The target is a phosphohistidine phosphatase from Lentisphaerota.

Target sequence: MLKLFLLRHAKSSWDDISFIDIERPLGKRGLKDAPNMGKYFIKDHKKPHIIISSPARRARETAELFSDTIEYKLDKIHYDQQIYEASLDELMHLIHKIDDAFEKVMLVGHNPGFTDLANHLTSETHIDNIPTCGLFAVGFDVKSWKKIEPGKGVFLFFDYPKKH

Starting antibody Fv, with each chain numbered sequentially: VH: EVQLLESGGRLVQPGGSLTLSCAASGFTFSDYGMSWLRQAPGKGLEWVSGIGAGDSLTYYAASVKGRFTISRDNSKNTLYLQMNSLTADDTAVYYCAKNKLKGTMFLELAYWGQGTLVTVSS VL: DIQMTQSPSTLSASVGDRVNITCRASQSILKYLAWYQQKPGKAPKFLMYKASTLHTGVPSRFSGSGSGTEFTLTISSLQPDDFATYYCQHTIMYPATFGQGTKVEIK

Co-folded model of the target and the binder:
Amino acid sequence: MLKLFLLRHAKSSWDDISFIDIERPLGKRGLKDAPNMGKYFIKDHKKPHIIISSPARRARETAELFSDTIEYKLDKIHYDQQIYEASLDELMHLIHKIDDAFEKVMLVGHNPGFTDLANHLTSETHIDNIPTCGLFAVGFDVKSWKKIEPGKGVFLFFDYPKKH
Amino acid sequence: EVQLLESGGRLVQPGGSLTLSCAASGFTFSDYGMSWLRQAPGKGLEWVSGIGAGDSLTYYAASVKGRFTISRDNSKNTLYLQMNSLTADDTAVYYCAKNKLKGTMFLELAYWGQGTLVTVSS
Amino acid sequence: DIQMTQSPSTLSASVGDRVNITCRASQSILKYLAWYQQKPGKAPKFLMYKASTLHTGVPSRFSGSGSGTEFTLTISSLQPDDFATYYCQHTIMYPATFGQGTKVEIK
Repeated sequence: MLKLFLLRHAKSSWDDISFIDIERPLGKRGLKDAPNMGKYFIKDHKKPHIIISSPARRARETAELFSDTIEYKLDKIHYDQQIYEASLDELMHLIHKIDDAFEKVMLVGHNPGFTDLANHLTSETHIDNIPTCGLFAVGFDVKSWKKIEPGKGVFLFFDYPKKH
Repeated sequence: EVQLLESGGRLVQPGGSLTLSCAASGFTFSDYGMSWLRQAPGKGLEWVSGIGAGDSLTYYAASVKGRFTISRDNSKNTLYLQMNSLTADDTAVYYCAKNKLKGTMFLELAYWGQGTLVTVSS
Repeated sequence: DIQMTQSPSTLSASVGDRVNITCRASQSILKYLAWYQQKPGKAPKFLMYKASTLHTGVPSRFSGSGSGTEFTLTISSLQPDDFATYYCQHTIMYPATFGQGTKVEIK
């Protein structure tokens, strides 16, 4: 079973309006939530085989804090510009190109694309929103990422900071 | 045998400009984040600017943002700091430093150069 | 920005003494704290990271503790080579900031 984990970046800061969007950092809440969500994840789940992140500062900071907490090597995080503010169609294209050597893949990115993707991949589940640092997991009973089809995903779990 | 060698420090008048260089060897330069730091005479350490691995984003302390520009030339294994609109408060020894780990935003500054002195005085 | 505050500013001690240097962050930095040692006229030396992990080659008489906002560097038995200025620095995110330093002097 292929497993896809969608992690929305943690809460960013608006305290310094001089930052352009891609450079906006995590805020105090985001710095707390990212490692905490890593602790909750690794308690019940094994590490992803690969983590692929948007290069936006808030996503990269989320990915690094989460990865350090779950003992995933930081130099093994891959950064892909295509995730930054990606549409549903762009995310589907990216997923279909994932190397089949990786069975457990985590993407770190942004709404609305991640919420749209979560709802697109499952038929039995509908969510209004993946909150900041929210983690949506879906499984696929296929052997190749290029064979993933809309509505064929099996909902695995949905976790987020306020659940704790 | 990581080696970092800063150069370009000199006496400059207030309002002037100056470019510092840091020649790096003993590691794959493009894989690591780099920082500039400074220390005014008799004062503590201040982080000034950083640049991530590869062609990644740049970062600045509030005291220098808008006046200083960090850059790197990975083909020459060289880090640069362009300093504009200098004031007496910029008088310091400037250090180049390398992050401990590849490709990370954590700022563990494991290796430092010997520093280069910038003096801003009329 | 995260502010780092060290105490004391200066500490007088004799060889063999146990010394403690305190570092406080203006907000939680979890465990993401580094310590540096600097002697006059020389670049800082990386001593410790993640609050308590010694850098390679650092003597075991150095130890660190703390998390969140409060951290301590301890030298269990001060040696002649340890008279220097010590700095803490958070490593959690850009921009990095340093404490003001603690000078350890011979009594």

All structures and binding effects described here come from computation, and none has been measured.

## Round 1

The swap is heavy-chain G54Y in CDR-H2, where the glycine has no steady contact with the target.

It is predicted to weaken binding greatly, and the starting design remains the current lead. The variant cannot be placed reliably on the target. A bulky ring in place of glycine might disturb the loop in this setting, but the contacts offer no explanation.

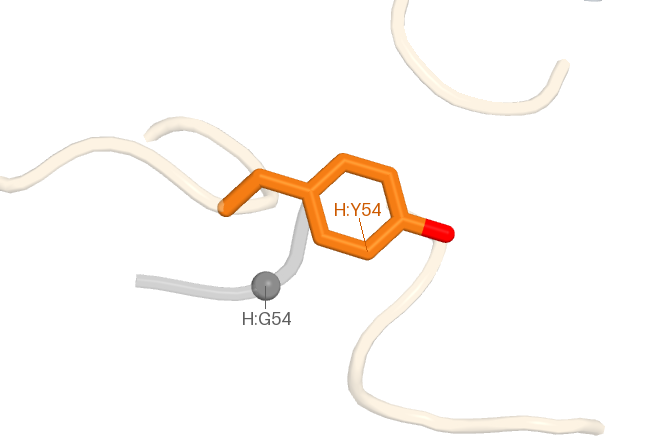
Heavy-chain G54Y, with the old side chain gray and the new one orange; target residues, blue in these close-ups, are too distant to appear here. These views use one predicted model apiece and draw its polar contacts as dashes; only those that persist from model to model count as bonds in the text.

## Round 2

Heavy-chain M105S in CDR-H3 is paired with light-chain M93F in CDR-L3. M105 lies against the target's R57, R60, E61 and E64, and its backbone hydrogen-bonds to E64. M93 touches only target L31.

The pair is predicted to strengthen binding greatly and is carried into the current lead. S105 keeps the backbone bond and adds a side-chain hydrogen bond to E64, while F93 spreads across target L31, E61, E64 and L65. Heavy-chain T104 gains contact with target L74. Heavy-chain L57 loosens from target E23, G103 loses its backbone bond to R60, and F106 leaves D68.

The swaps may cooperate, with serine supplying a hydroxyl for the glutamate and freeing room for a ring that covers the leucines. Neither is tested alone.

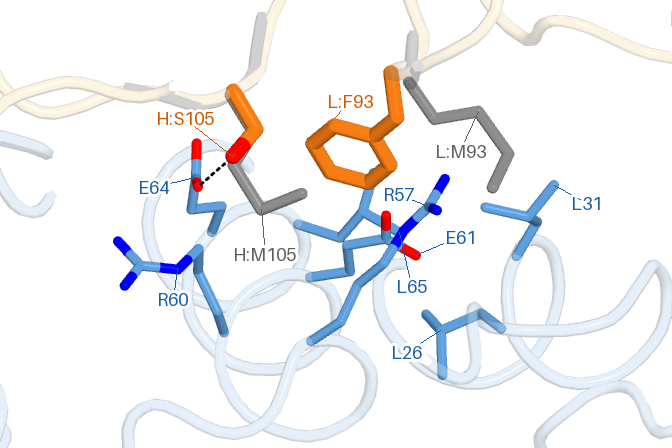
Light-chain M93F and heavy-chain M105S among target L31, R57, R60, E61, E64 and L65.

## Round 3

This round combines heavy-chain L57K in CDR-H2 with light-chain Y94W in CDR-L3. L57 only grazes target E23, and Y94 hydrogen-bonds through its backbone to target R57.

Predicted binding is much weaker, so neither swap is kept. No dependable complex emerges. Lysine could be repelled by the arginines in this area, or tryptophan could shift the backbone that holds R57, but their effects cannot be separated.

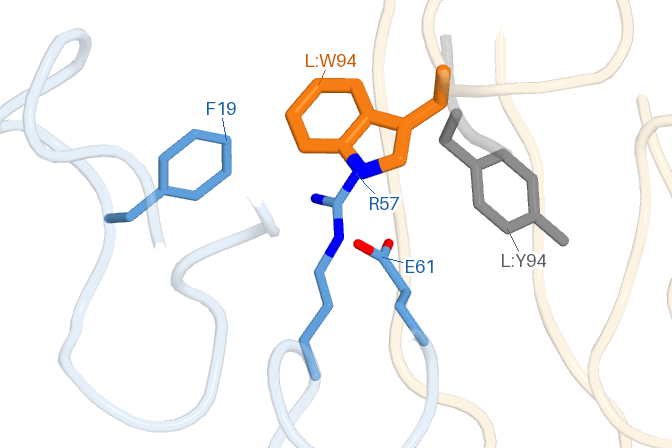
Light-chain Y94W, laid onto the lead's pose, near target F19, R57 and E61.

## Round 4

Heavy-chain Y59H alters a CDR-H2 residue that rests against target R57. Light-chain F93R replaces the ring covering target L31, E61, E64 and L65.

Together they are predicted to weaken binding sharply, and the current lead stands. The variant's position on the target is uncertain. Arginine might seem suited to the glutamates, but it would also bring charge against the leucines, while histidine offers target R57 a smaller ring. Either could be costly.

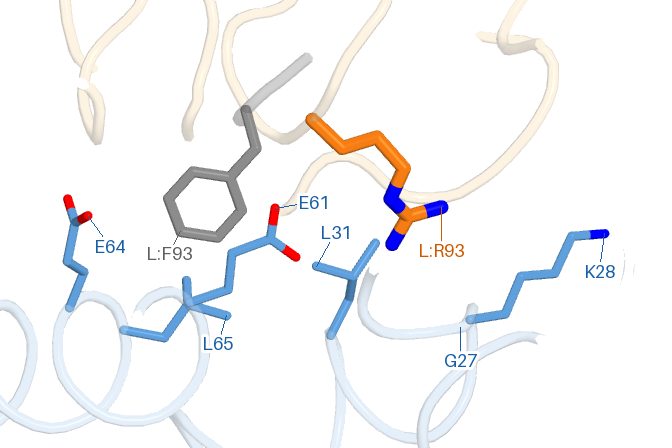
Light-chain F93R, overlaid on the lead's pose, with target K28, L31, E61, E64 and L65.

## Round 5

The swaps are heavy-chain D55W and L57N with light-chain L30V and F93R. D55 forms a salt bridge with target R60, and L57 brushes E23. L30, in CDR-L1, leans on target P35, while F93 covers the L31 and L65 patch.

A large loss of binding is predicted, and the set is dropped. With no trustworthy pose, the cause stays open. The variant gives up a charge pair and nonpolar surface at once, which may be more than the interface can absorb.

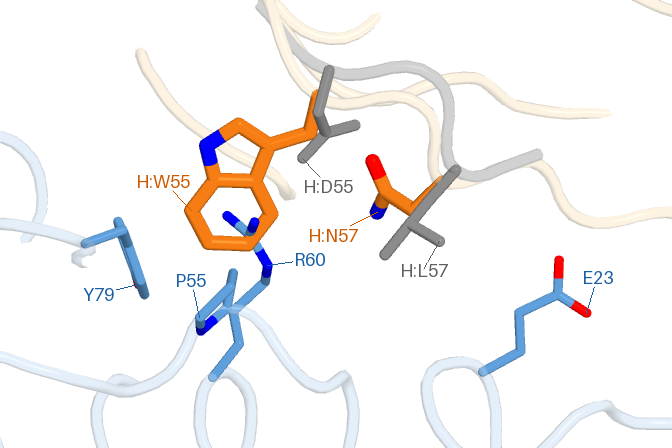
Heavy-chain D55W and L57N, placed on the lead's pose, near target E23, P55, R60 and Y79.

## Round 6

Heavy-chain Y59K and light-chain F93L each remove an aromatic ring. Y59 sits against target R57, and F93 against L31, E61, E64 and L65.

This combination is predicted to weaken binding severely, leaving the current lead in place. It yields no reliable binding arrangement. Lysine would put a positive charge beside an arginine, and leucine, though still nonpolar, may cover less than phenylalanine does.

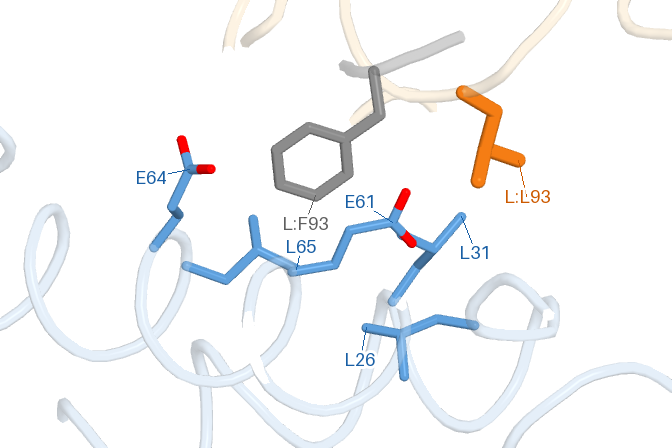
Light-chain F93L, laid onto the lead's pose, beside target L26, L31, E61, E64 and L65.

## Round 7

Heavy-chain Y59L is made alone, exchanging the tyrosine against target R57 for a branched, nonpolar side chain.

The swap is predicted to weaken binding greatly and is discarded. Again the complex cannot be modelled with confidence. Tyrosine's broad face probably suits the flat, charged end of arginine in a way that leucine, lysine and histidine do not. Losing it could account for rounds 4 and 6 as well, so those say little about light-chain position 93.

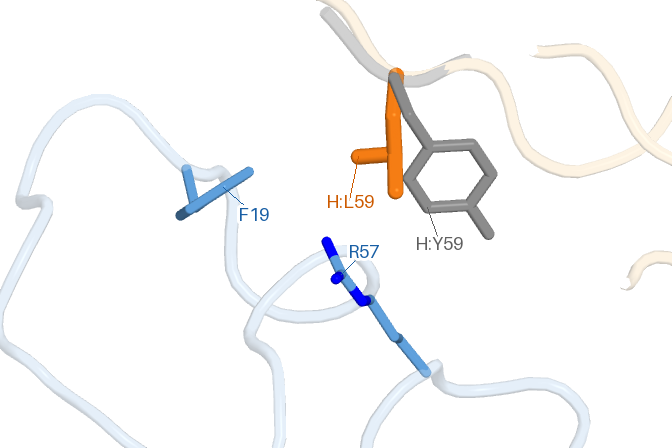
Heavy-chain Y59L, overlaid on the lead's pose, with target F19 and R57.

## Round 8

In CDR-H3, heavy-chain F106L replaces a ring that nestles against target E64, L65 and L74.

Predicted binding is essentially unchanged, and the current lead keeps F106. Leucine makes only light contact with E64 and L74, while heavy-chain L57 settles back against target E23. That gain may offset the loss, or the ring may contribute less than its contacts suggest.

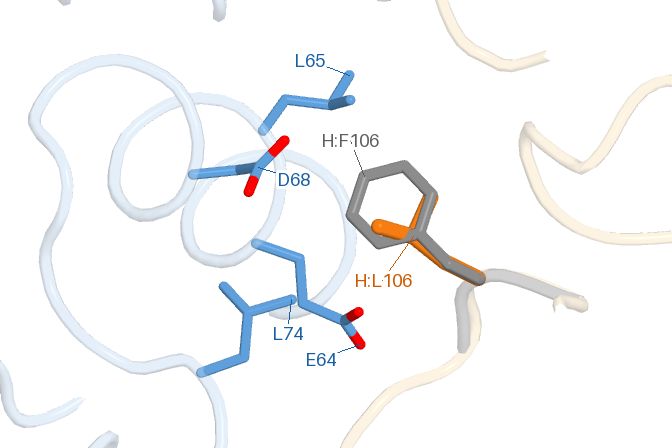
Heavy-chain F106L among target E64, L65, D68 and L74.

## Round 9

Heavy-chain T104I and S105R come with light-chain K50F and F93I. T104 and S105 both hydrogen-bond to target E64, and T104 also touches L74. K50, in CDR-L2, forms a salt bridge with target D68, and F93 covers the L31 and L65 patch.

The set is predicted to weaken binding considerably, and none of it goes forward. No convincing pose is found. Stripping hydroxyls from E64 and a positive partner from D68 is a plausible cause, though no single swap can be blamed.

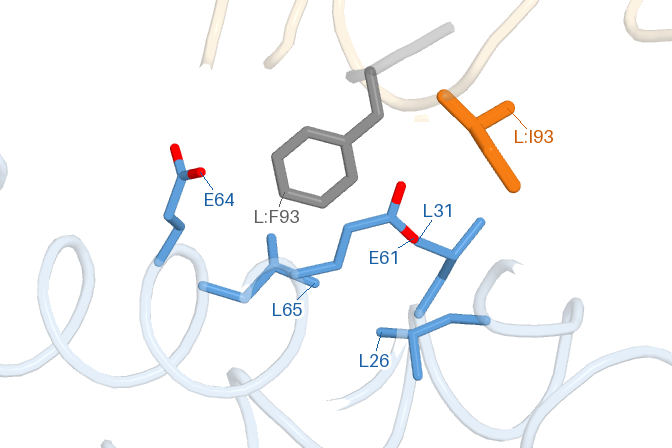
Light-chain F93I, placed on the lead's pose, near target L26, L31, E61, E64 and L65.

## Round 10

Both swaps are in the light chain, K50N and Y94D. K50 pairs with target D68, and the backbone of Y94 bonds to target R57.

Binding is predicted to fall steeply, so the current lead holds. The variant has no well-defined placement. Asparagine cannot form the salt bridge, and aspartate would bring a negative charge near target E61. Either might contribute.

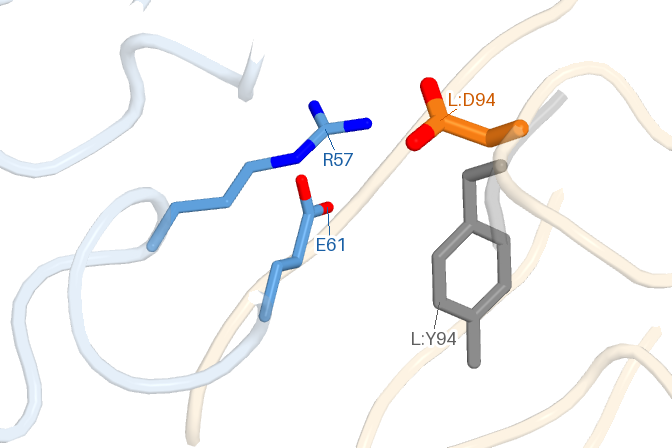
Light-chain Y94D, laid onto the lead's pose, beside target R57 and E61.

## Round 11

Heavy-chain T104S removes a methyl group from a residue that hydrogen-bonds to target E64 and touches L74.

This swap is predicted to strengthen binding, and it joins the current lead. S104 keeps the bond to E64 and gives up L74, while light-chain K31 picks up a salt bridge with target D68. The hydroxyl seems to be the useful part, and the smaller side chain may let the loop settle more comfortably.

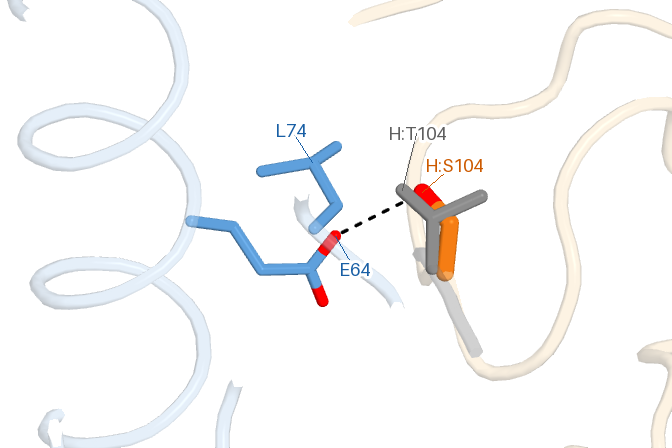
Heavy-chain T104S with target E64 and L74.

## Round 12

The heavy chain receives F29L, G54Y, L101R and L109F. F29 in CDR-H1, G54 in CDR-H2 and L109 in CDR-H3 have no steady target contact. L101, also in CDR-H3, just reaches target L74.

Stronger binding is predicted, and the whole set enters the current lead. R101 forms a salt bridge with target D68, Y54 grazes D75, and L29 and F109 still make no steady contact. Heavy-chain F106 regains D68. Light-chain K31 loses its bridge to D68, and heavy-chain K65 lets go of target D16 and S18.

The new charge pair is the most visible explanation, but it is not isolated here. G54Y, so costly in round 1, is tolerated in this background for reasons the contacts do not reveal.

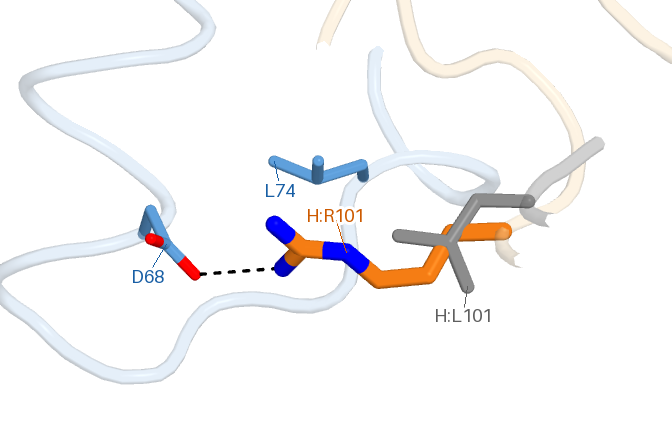
Heavy-chain L101R with target D68 and L74.

## Round 13

Heavy-chain S56D puts an acid in CDR-H2, where the serine lightly touches target R60.

The prediction shows no real change in binding, and the swap is not adopted. D56 makes no steady target contact. Instead, heavy-chain D55 forms a salt bridge with R60, and the backbones of A53 and G103 hydrogen-bond to it, while heavy-chain L57 slips off target R57. These changes may roughly cancel.

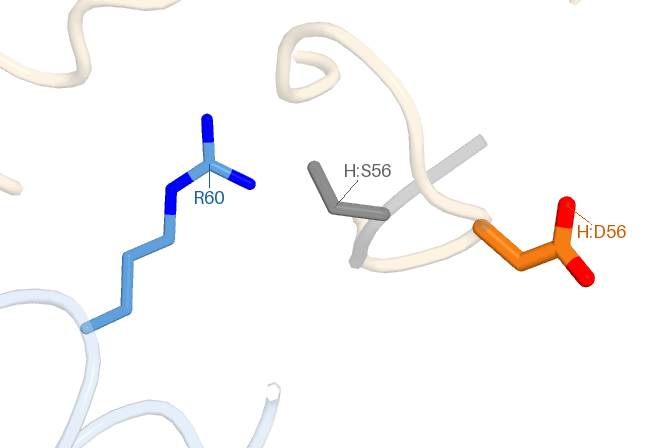
Heavy-chain S56D near target R60.

## Round 14

The light chain takes L30F, Y32W, F93S and A96P. L30 rests on target P35, and Y32 touches L65 and hydrogen-bonds to D68. F93 covers target L31, E61, E64 and L65, while A96 has no steady contact.

These swaps are predicted to weaken binding greatly and are set aside. F30 reaches target K32, P35 and N36, and W32 lies against P35, L65 and D68, keeping the hydrogen bond. P96 makes no steady contact, and S93 retains only L31. Heavy-chain S104 loses its bond to E64, although K65 regains target D16 and S18.

Added contact at the edge apparently cannot make up for losses around E64 and L65. F93S is a likely contributor, but is not tested alone.

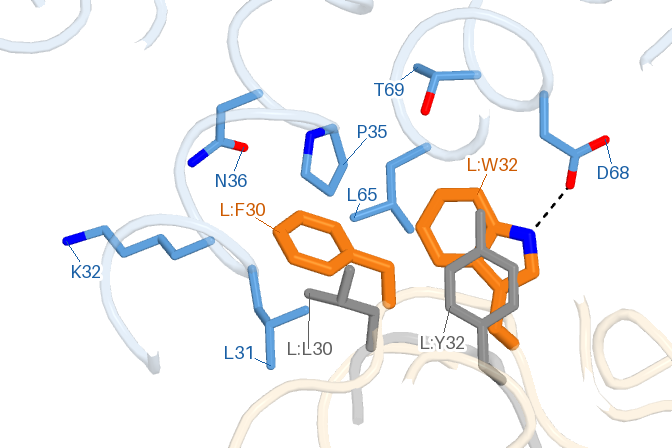
Light-chain Y32W and L30F with target L31, K32, P35, N36, L65 and D68.

## Round 15

Heavy-chain S56D is combined with heavy-chain R101K. S56 skims target R60, and R101 forms a salt bridge with D68.

Much weaker binding is predicted, and the current lead is retained. Neither new residue holds a steady target contact. Heavy-chain D55 gains R60 and K65 gains D16 and S18, while L57 leaves target R57.

Since S56D alone made little difference, R101K is the probable cause. Positive charge seems insufficient here, and arginine's longer reach and forked end may be needed to engage D68.

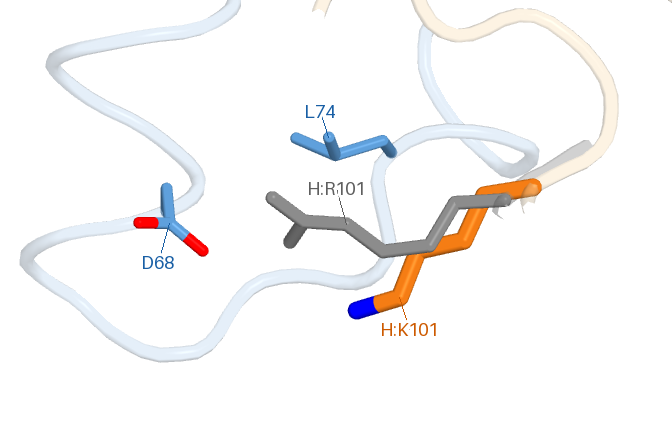
Heavy-chain R101K with target D68 and L74.

## Round 16

Heavy-chain R101G and S104A accompany light-chain L30G and I92V. R101 pairs with target D68, and S104 bonds to E64. L30 touches target P35, and I92, in CDR-L3, lies against L31 and L65.

The variant is predicted to weaken binding drastically and is not kept. It has no dependable pose. Every swap shortens a contacting side chain, so the loss may be shared among polar and nonpolar sites.

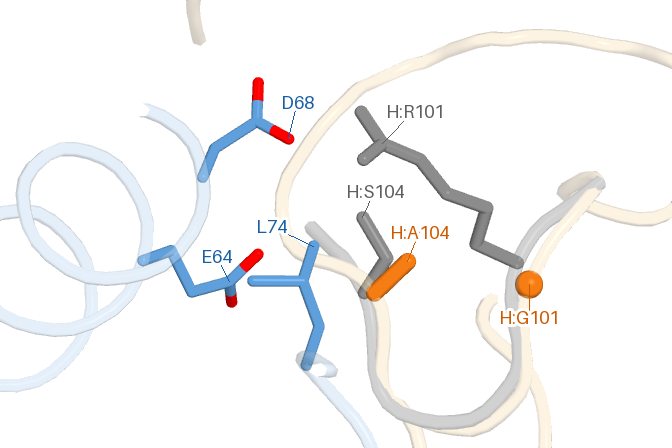
Heavy-chain S104A and R101G, overlaid on the lead's pose, near target E64, D68 and L74.

## The best design

The lead from round 12 is the best overall, with a confidently modelled interface and far stronger predicted binding than the start. It carries heavy-chain F29L, G54Y, L101R, T104S, M105S and L109F, plus light-chain M93F.

Final sequence: VH: EVQLLESGGRLVQPGGSLTLSCAASGFTLSDYGMSWLRQAPGKGLEWVSGIGAYDSLTYYAASVKGRFTISRDNSKNTLYLQMNSLTADDTAVYYCAKNKRKGSSFLEFAYWGQGTLVTVSS VL: DIQMTQSPSTLSASVGDRVNITCRASQSILKYLAWYQQKPGKAPKFLMYKASTLHTGVPSRFSGSGSGTEFTLTISSLQPDDFATYYCQHTIFYPATFGQGTKVEIK

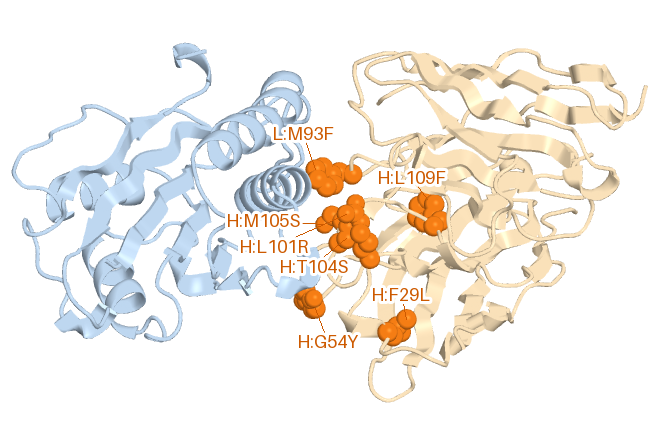
The whole final complex, with the target pale blue, the binder pale orange and side chains that differ from the start as orange spheres.

## What the target wants

The predictions favor a binder centred on the target helix that carries R57, E64, L65 and D68. At E64, they favor small hydroxyl side chains at heavy-chain 104 and 105. At D68, they favor arginine at heavy-chain 101, supported by light-chain K50 and Y32, although those light-chain residues were changed only in combinations.

Target L31 and L65 appear to suit nonpolar cover from light-chain F93 and I92. Target R57 is best served by tyrosine at heavy-chain 59, with the light-chain Y94 backbone adding a hydrogen bond. Heavy-chain 106 accepts either phenylalanine or leucine.

The predictions argue against replacing heavy-chain Y59, treating lysine as equivalent to heavy-chain R101, or trading central contacts for bulk at the edge. Extra bonds to target R60 bring no net predicted gain, and a swap such as heavy-chain G54Y needs judging in the background where it will be used.